Side-chain swaps in a minibinder against sigma-24

The starting design is a 66-residue minibinder that lays two helices against a largely helical surface of RNA polymerase subunit sigma-24 from Monoglobus pectinilyticus. Nothing here was measured: all structures and effects on binding are computed predictions.

Target sequence: MTAERLRQYKSIKAEIEELAEQIQMLESSDIVQGSDREFPYIKHNMKVETAECDRTRELLRKELQLLKTEYRKLNEFINNIADSEIRRIFRYRYIEGWTFQKIAFRMNETDESYPRRKHNKYLKNIKVAENAENHML

Starting design: MAAFFRFLIRQQEGKRSKFERVLREYHASGRRDEDELQQIETDLARPIRSAERLTEALAIYLAERS

Co-folded model of the target and the binder:
């Protein structure tokens, strides 16, 4: 697990929500009459257009599942942090999107590098453990 | 379907423009916060990736109708 992957947390959550809405709009568009100028042809060719739309929806749904899988992994990583102080630092940093300076202030630390050091040390220790596990395979 | 995909792509272009403004404001502020900059760049990349997926879906749709 890396900081670069964790920085994706809020954007992946937003992408999941947006992509799900876009898929919903496509499914509703197939049902809703297309008499409006933007979708005038939908009703007249429902069977053929539905088959073509099915392949498009499959592409978008595959992308959605990839995003959901990564989002689940990020949540599992943060929730499985055993140390409650470190878990709070990661939640503030990646779920709330706070700077380390703001996190230090919230935790009554005058040294803004304290939460950064705890965060960086934890990721370093996890990377060492992950590399040892991979060598056993 | 084409008009629908173009509408969604335009929404992503609007979000890209928003984060480009945020990046410009960061640079204009003179702040030197590497964590903030990395987050802004991450946020900017999201609408670009979304527009790429939607563009691919549109291309598939148009190819199957031609």
């Amino acid at each position: 697990m890396t900081a670069e992957r964790l920085r994706q947390y809020k954007s992946i959550k937003a992408e999941i929500e947006e992509l799900a809405e876009q898929i919903q709009m496509l499914e509703s568009s197939d049902i809703v009459q297309g008499s409006d100028r933007e979708f005038p042809y939908i009703k007249h060719n429902m069977k053929v257009e539905t088959a073509e739309c099915d392949r498009t929806r499959e592409l978008l749904r595959k992308e959605l599942q990839l995003l959901k899988t990564e989002y689940r992994k990020l949540n599992e990583f943060i929730n499985n942090i055993a140390d409650s102080e470190i878990r709070r630092i990661f939640r503030y940093r990646y779920i709330e999107g706070w700077t380390f300076q703001k996190i230090a202030f919230r935790m009554n630390e005058t040294d803004e590098s304290y939460p950064r050091r705890k965060h960086n040390k934890y990721l370093k220790n996890i990377k060492v453990a992950e590399n040892a596990e991979n060598h056993m395979l | 379907m084409a008009a629908f995909f173009r509408f969604l792509i335009r929404q992503q272009e609007g979000k890209r423009s928003k984060f480009e403004r945020v990046l410009r404001e960061y640079h204009a502020s003179g702040r030197r916060d590497e964590d903030e900059l990395q987050q802004i760049e991450t946020d900017l990349a999201r609408p670009i990736r979304s527009a790429e997926r939607l563009t691919e879906a549109l291309a598939i749709y148009l190819a199957e109708r031609s």

The binder's first helix sets F4, F5 and L8 against a patch formed by target Q22, M25, L26 and T56, while its Q12 and K15 reach target E18. The second helix runs from target R7 and Q8, past E15, to E52 and R55. Each round alters the best design so far, the incumbent, and is judged against it.

Does T42→N weaken predicted binding? No, it strengthens it. On the binder's second helix, threonine rests against target R7 and Q8, whereas asparagine hydrogen-bonds to Q8 and touches S11. Its amide probably suits this polar spot better. Nearby, binder D35 trades a salt bridge with target R116 for one with R93, and binder Q38 loses its hydrogen bond to target R7. The variant becomes the incumbent.

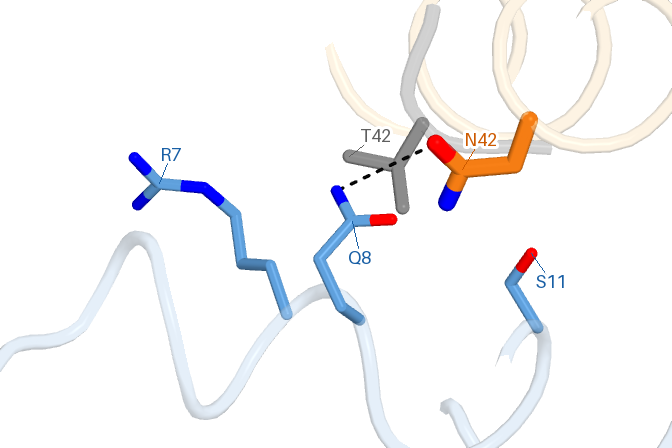
T42→N beside target R7, Q8 and S11, with the old side chain gray, the new one orange and target residues blue. Throughout, dashed lines are the polar contacts of just the one model drawn; the text counts only contacts that most of the models share.

Would F4→L/R65→M be a gain or a loss for binding? A large predicted loss. In the incumbent, F4 covers target M25, L26 and S29, and R65, near the binder's far end, pairs with target E49. The variant has no reliable placement on the target, and the blame cannot be divided between the swaps.

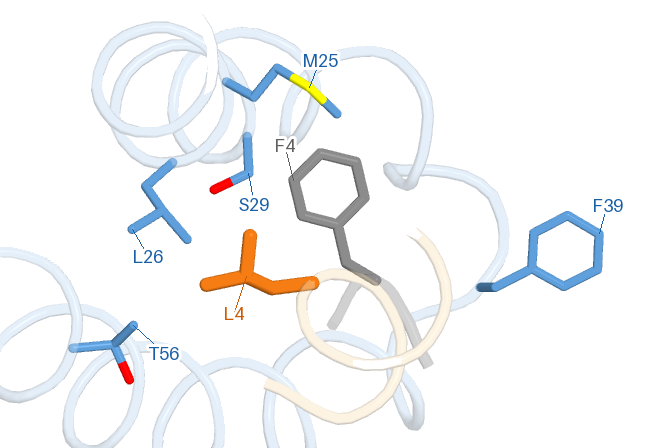
F4→L with target M25, L26, S29, F39 and T56.

Can you tell me whether S50→H affects binding? It seems to: modelled binding weakens sharply. Binder S50, midway along the second helix, hydrogen-bonds to target Q22. A histidine ring may be too bulky to take over that role, though there is no dependable pose to confirm it.

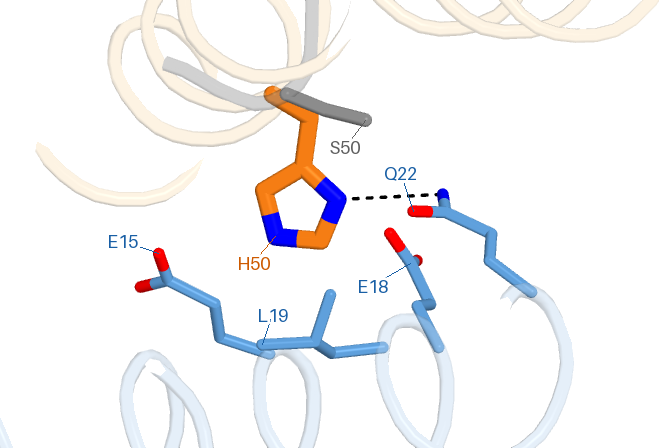
S50→H with target E15, E18, L19 and Q22.

Does the E64→S variant bind less well than the incumbent? No, it is predicted to bind about as well. Near the end of the binder's second helix, a salt bridge to target R55 gives way to serine contact with target E52. The bridge looks dispensable, but the swap brings no clear gain and is not kept.

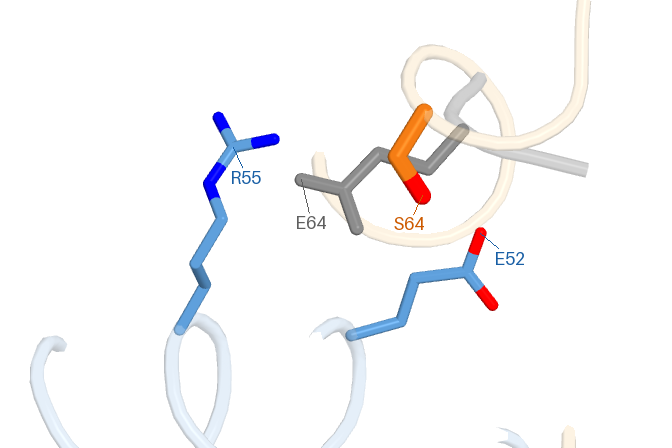
E64→S with target E52 and R55.

I'm curious: does F5→Y/R53→Y leave the target bound more firmly? No, far less firmly, by prediction. Binder F5 lies against target L26 and T56, while binder R53 pairs with target E15 and stretches along L19, L60 and E63. The tyrosines add a hydroxyl at the first site and remove a charge at the second. Either could explain why no trustworthy pose emerges.

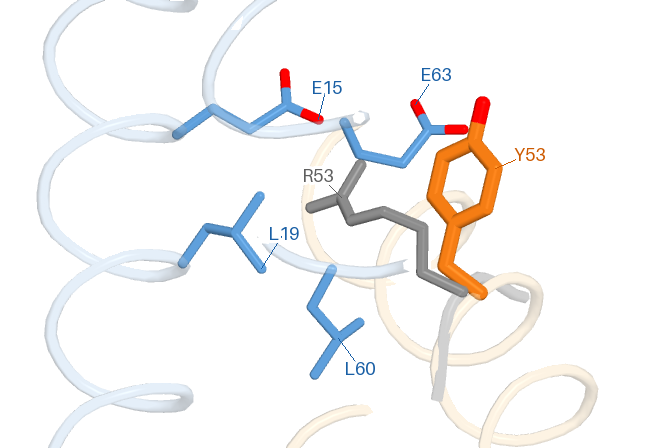
R53→Y, laid onto the earlier design's pose, with target E15, L19, L60 and E63.

Would F5→L help or hurt the interaction? It is predicted to help greatly. Leucine on the binder's first helix keeps the contact with target L26 and gives up T56, while binder A57 now meets target L60. The smaller hydrophobic side chain may let the helices settle more comfortably. This is the new incumbent, carrying N42 and L5.

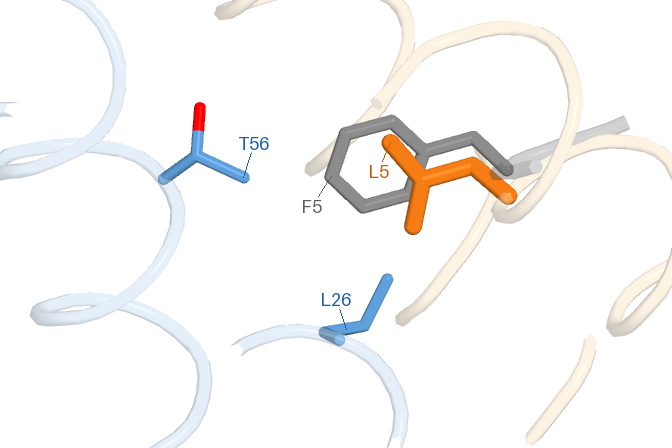
F5→L with target L26 and T56.

Does A57→I/E64→K weaken computed binding? Yes, by a lot. Binder position 57 moves from target L60 to L59, and the lysine, though touching target E52, puts positive charge beside target R55, where there was a salt bridge. The binder shifts, making some new contacts but separating its L5 from target L26 and breaking its S50 hydrogen bond to target Q22. Bulk, repulsion or both may be responsible.

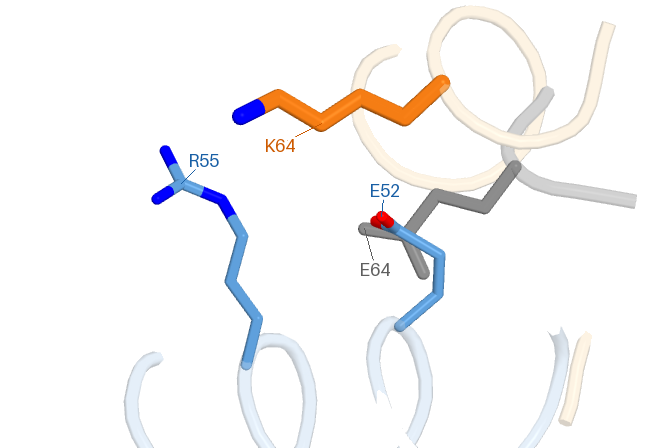
E64→K with target E52 and R55.

Would R49→A be a gain or a loss? A steep loss in predicted binding. Alanine cannot replace the salt bridge from binder R49 to target E15, and the variant finds no convincing position. That charge pair likely helps anchor the second helix.

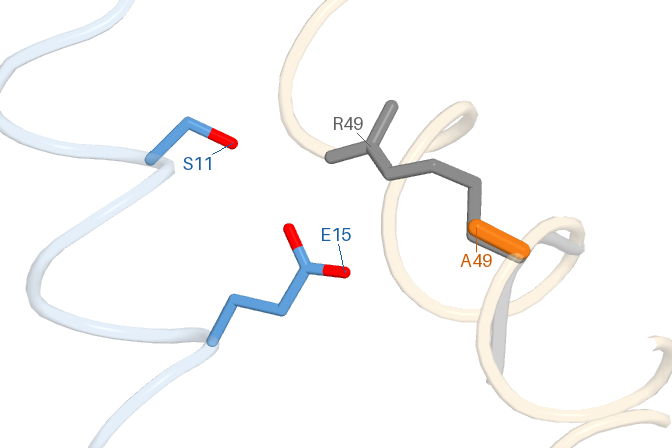
R49→A, laid onto the earlier design's pose, with target S11 and E15.

Does I60→V affect how the binder holds the target? It doesn't appear to, in the prediction. The shorter side chain, late in the second helix, still touches target R55 but no longer reaches L59, which suggests that contact matters little. The incumbent keeps I60.

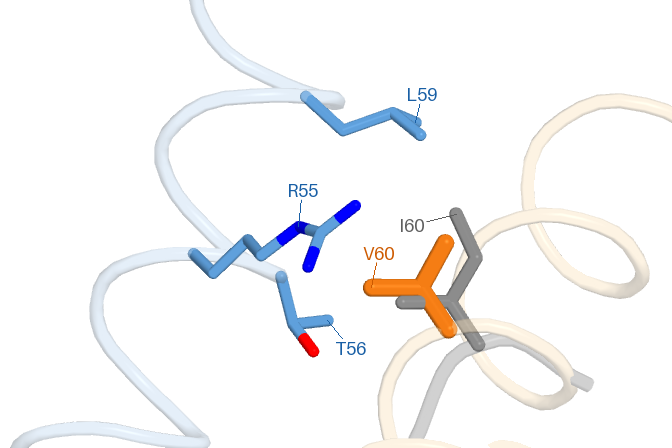
I60→V with target R55, T56 and L59.

Does the Q12→A variant bind less well than the incumbent? Yes, its computed binding is weaker. Glutamine on the first helix hydrogen-bonds to target E18, whereas alanine makes no lasting contact. The bond from binder S50 to target Q22 also disappears, so the cost may extend beyond the swapped site.

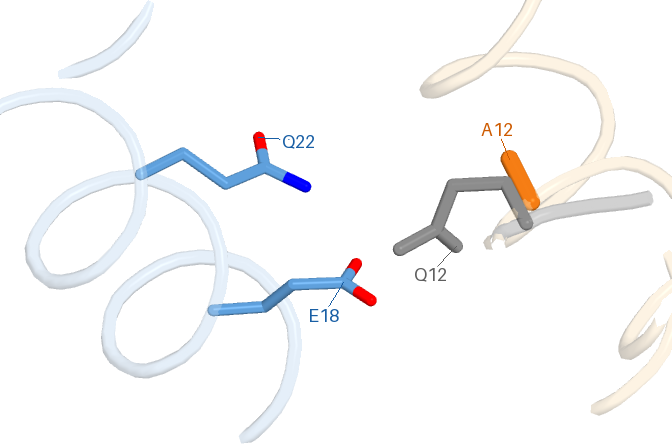
Q12→A with target E18 and Q22.

I'd welcome your insight: does L54→Y give a firmer hold on the target? No, a much looser one is expected. Binder L54, on the second helix, only grazes target Q22, yet tyrosine there leaves the pose uncertain. That faint contact does not explain the drop, but the ring may lack room.

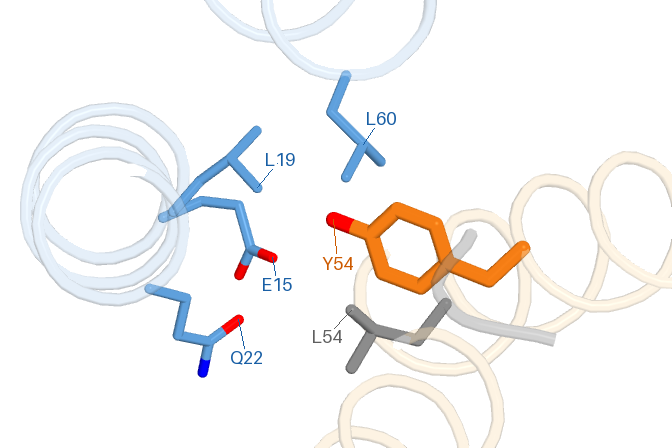
L54→Y with target E15, L19, Q22 and L60.

Would R53→I help or hurt? It hurts modelled binding badly, and no reliable arrangement results. Binder R53 combines a salt bridge to target E15 with contact along L19 and E63. Isoleucine offers a hydrophobic surface without the reach or charge, so this round suggests that one or both are needed.

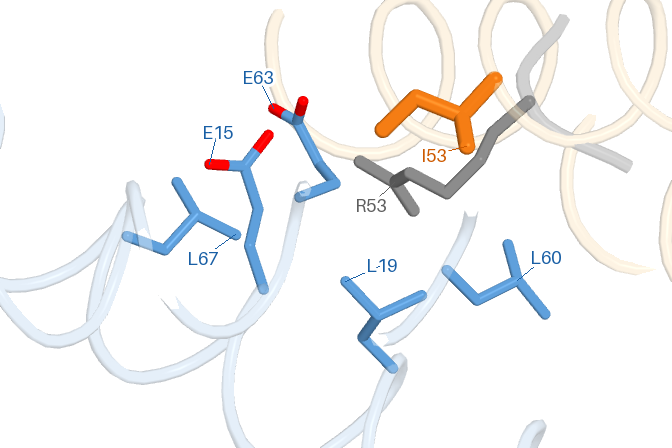
R53→I with target E15, L19, L60, E63 and L67.

Does S50→A weaken predicted binding? Yes, severely. Alanine lacks the hydroxyl that bonds to target Q22, and the binder can no longer be placed with any certainty. Since a small replacement fares poorly, as histidine does, crowding cannot be the whole story, and the serine's hydrogen bond probably matters in itself.

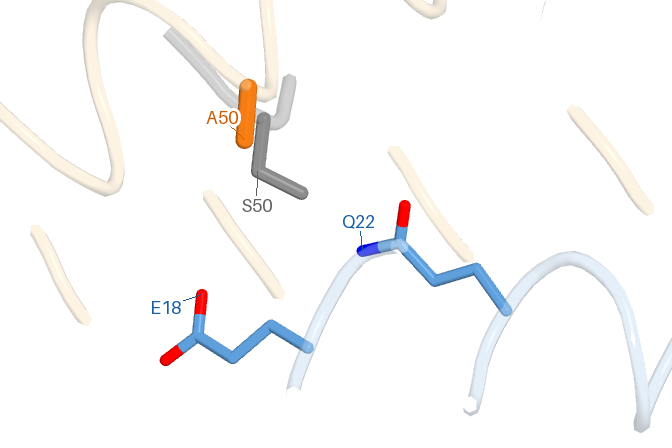
S50→A with target E18 and Q22.

Would K15→R/N42→D be a gain or a loss for binding? A heavy loss, as computed. Arginine preserves the salt bridge to target E18, although binder Q12 loses its bond to that residue. Aspartate merely brushes target R7, Q8 and S11, giving up asparagine's hydrogen bonds to Q8 and the R7 backbone. Losing the amide's hydrogen-bond donor is a plausible cause, but this round does not isolate it.

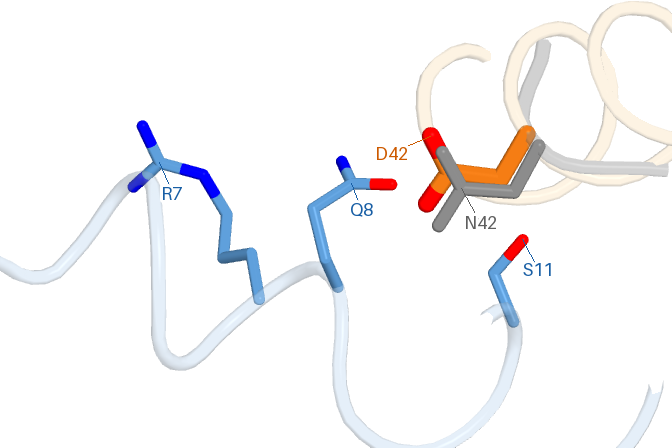
N42→D with target R7, Q8 and S11.

Can you say whether K15→Y affects binding? It seems to: predicted binding falls a long way. Lysine on the first helix forms a salt bridge with target E18, which tyrosine scarcely touches, and binder R46 also parts from target S11. A positive charge appears to suit this site better than a neutral ring.

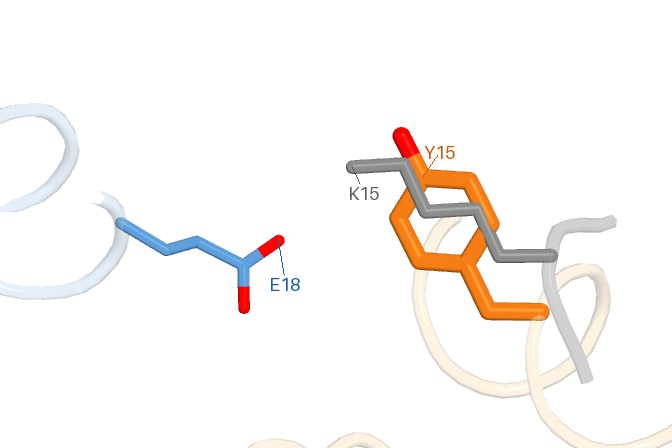
K15→Y with target E18.

Does the F4→M/E64→L variant bind less well than the incumbent? No, it is predicted to bind better. Flexible methionine covers target M25, L26 and S29 as phenylalanine does, while leucine gives up the salt bridge and leans on target E52 and R55. Binder L8, L54 and Y61 gain contact with target M25, Q22 and E52, respectively, though binder E56 leaves target L59. The fit may be snugger overall, but neither swap can be credited alone. Both are kept.

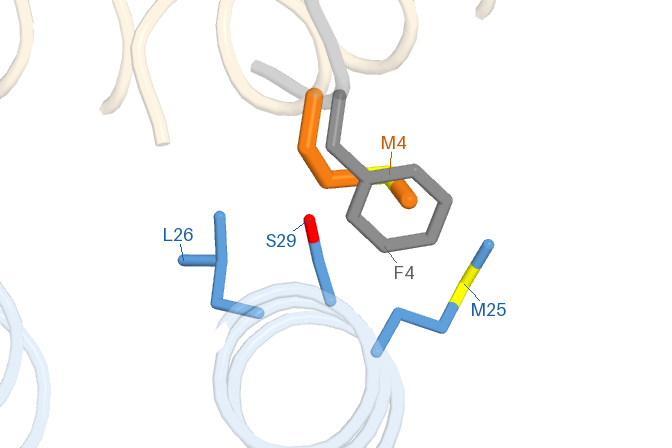
F4→M with target M25, L26 and S29.

The best design overall carries F4→M/F5→L/T42→N/E64→L. It is predicted to bind far better than the start, with a confidently modelled interface.

Final design: MAAMLRFLIRQQEGKRSKFERVLREYHASGRRDEDELQQIENDLARPIRSAERLTEALAIYLALRS

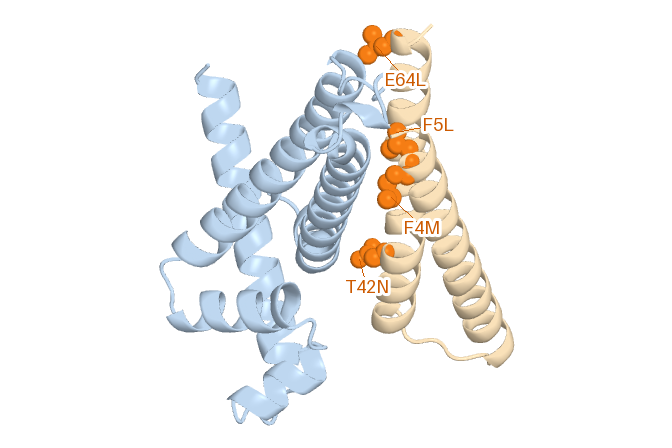
The whole final complex, with the target pale blue, the binder pale orange and side chains that differ from the start as orange spheres.

What does this target want from a binder? The predictions favor positive side chains facing its acidic stretch: binder K15 at target E18, and binder R49 and R53 at target E15. Around them they favor neutral hydrogen-bonding groups, with binder Q12 at target E18, binder S50 at target Q22, and binder N42 at target Q8 and the R7 backbone.

Over target M25 and L26 they favor hydrophobic side chains, especially leucine at binder position 5. Methionine at binder position 4 does well together with leucine at 64, while serine at 64 and valine at 60 are tolerated. They argue against removing the central charges or hydrogen bonds, and against histidine at binder position 50 or tyrosine at 54. More tentatively, because these swaps come only in pairs, they discourage aspartate at binder position 42, extra bulk at 57 and a positive charge at 64 beside target R55.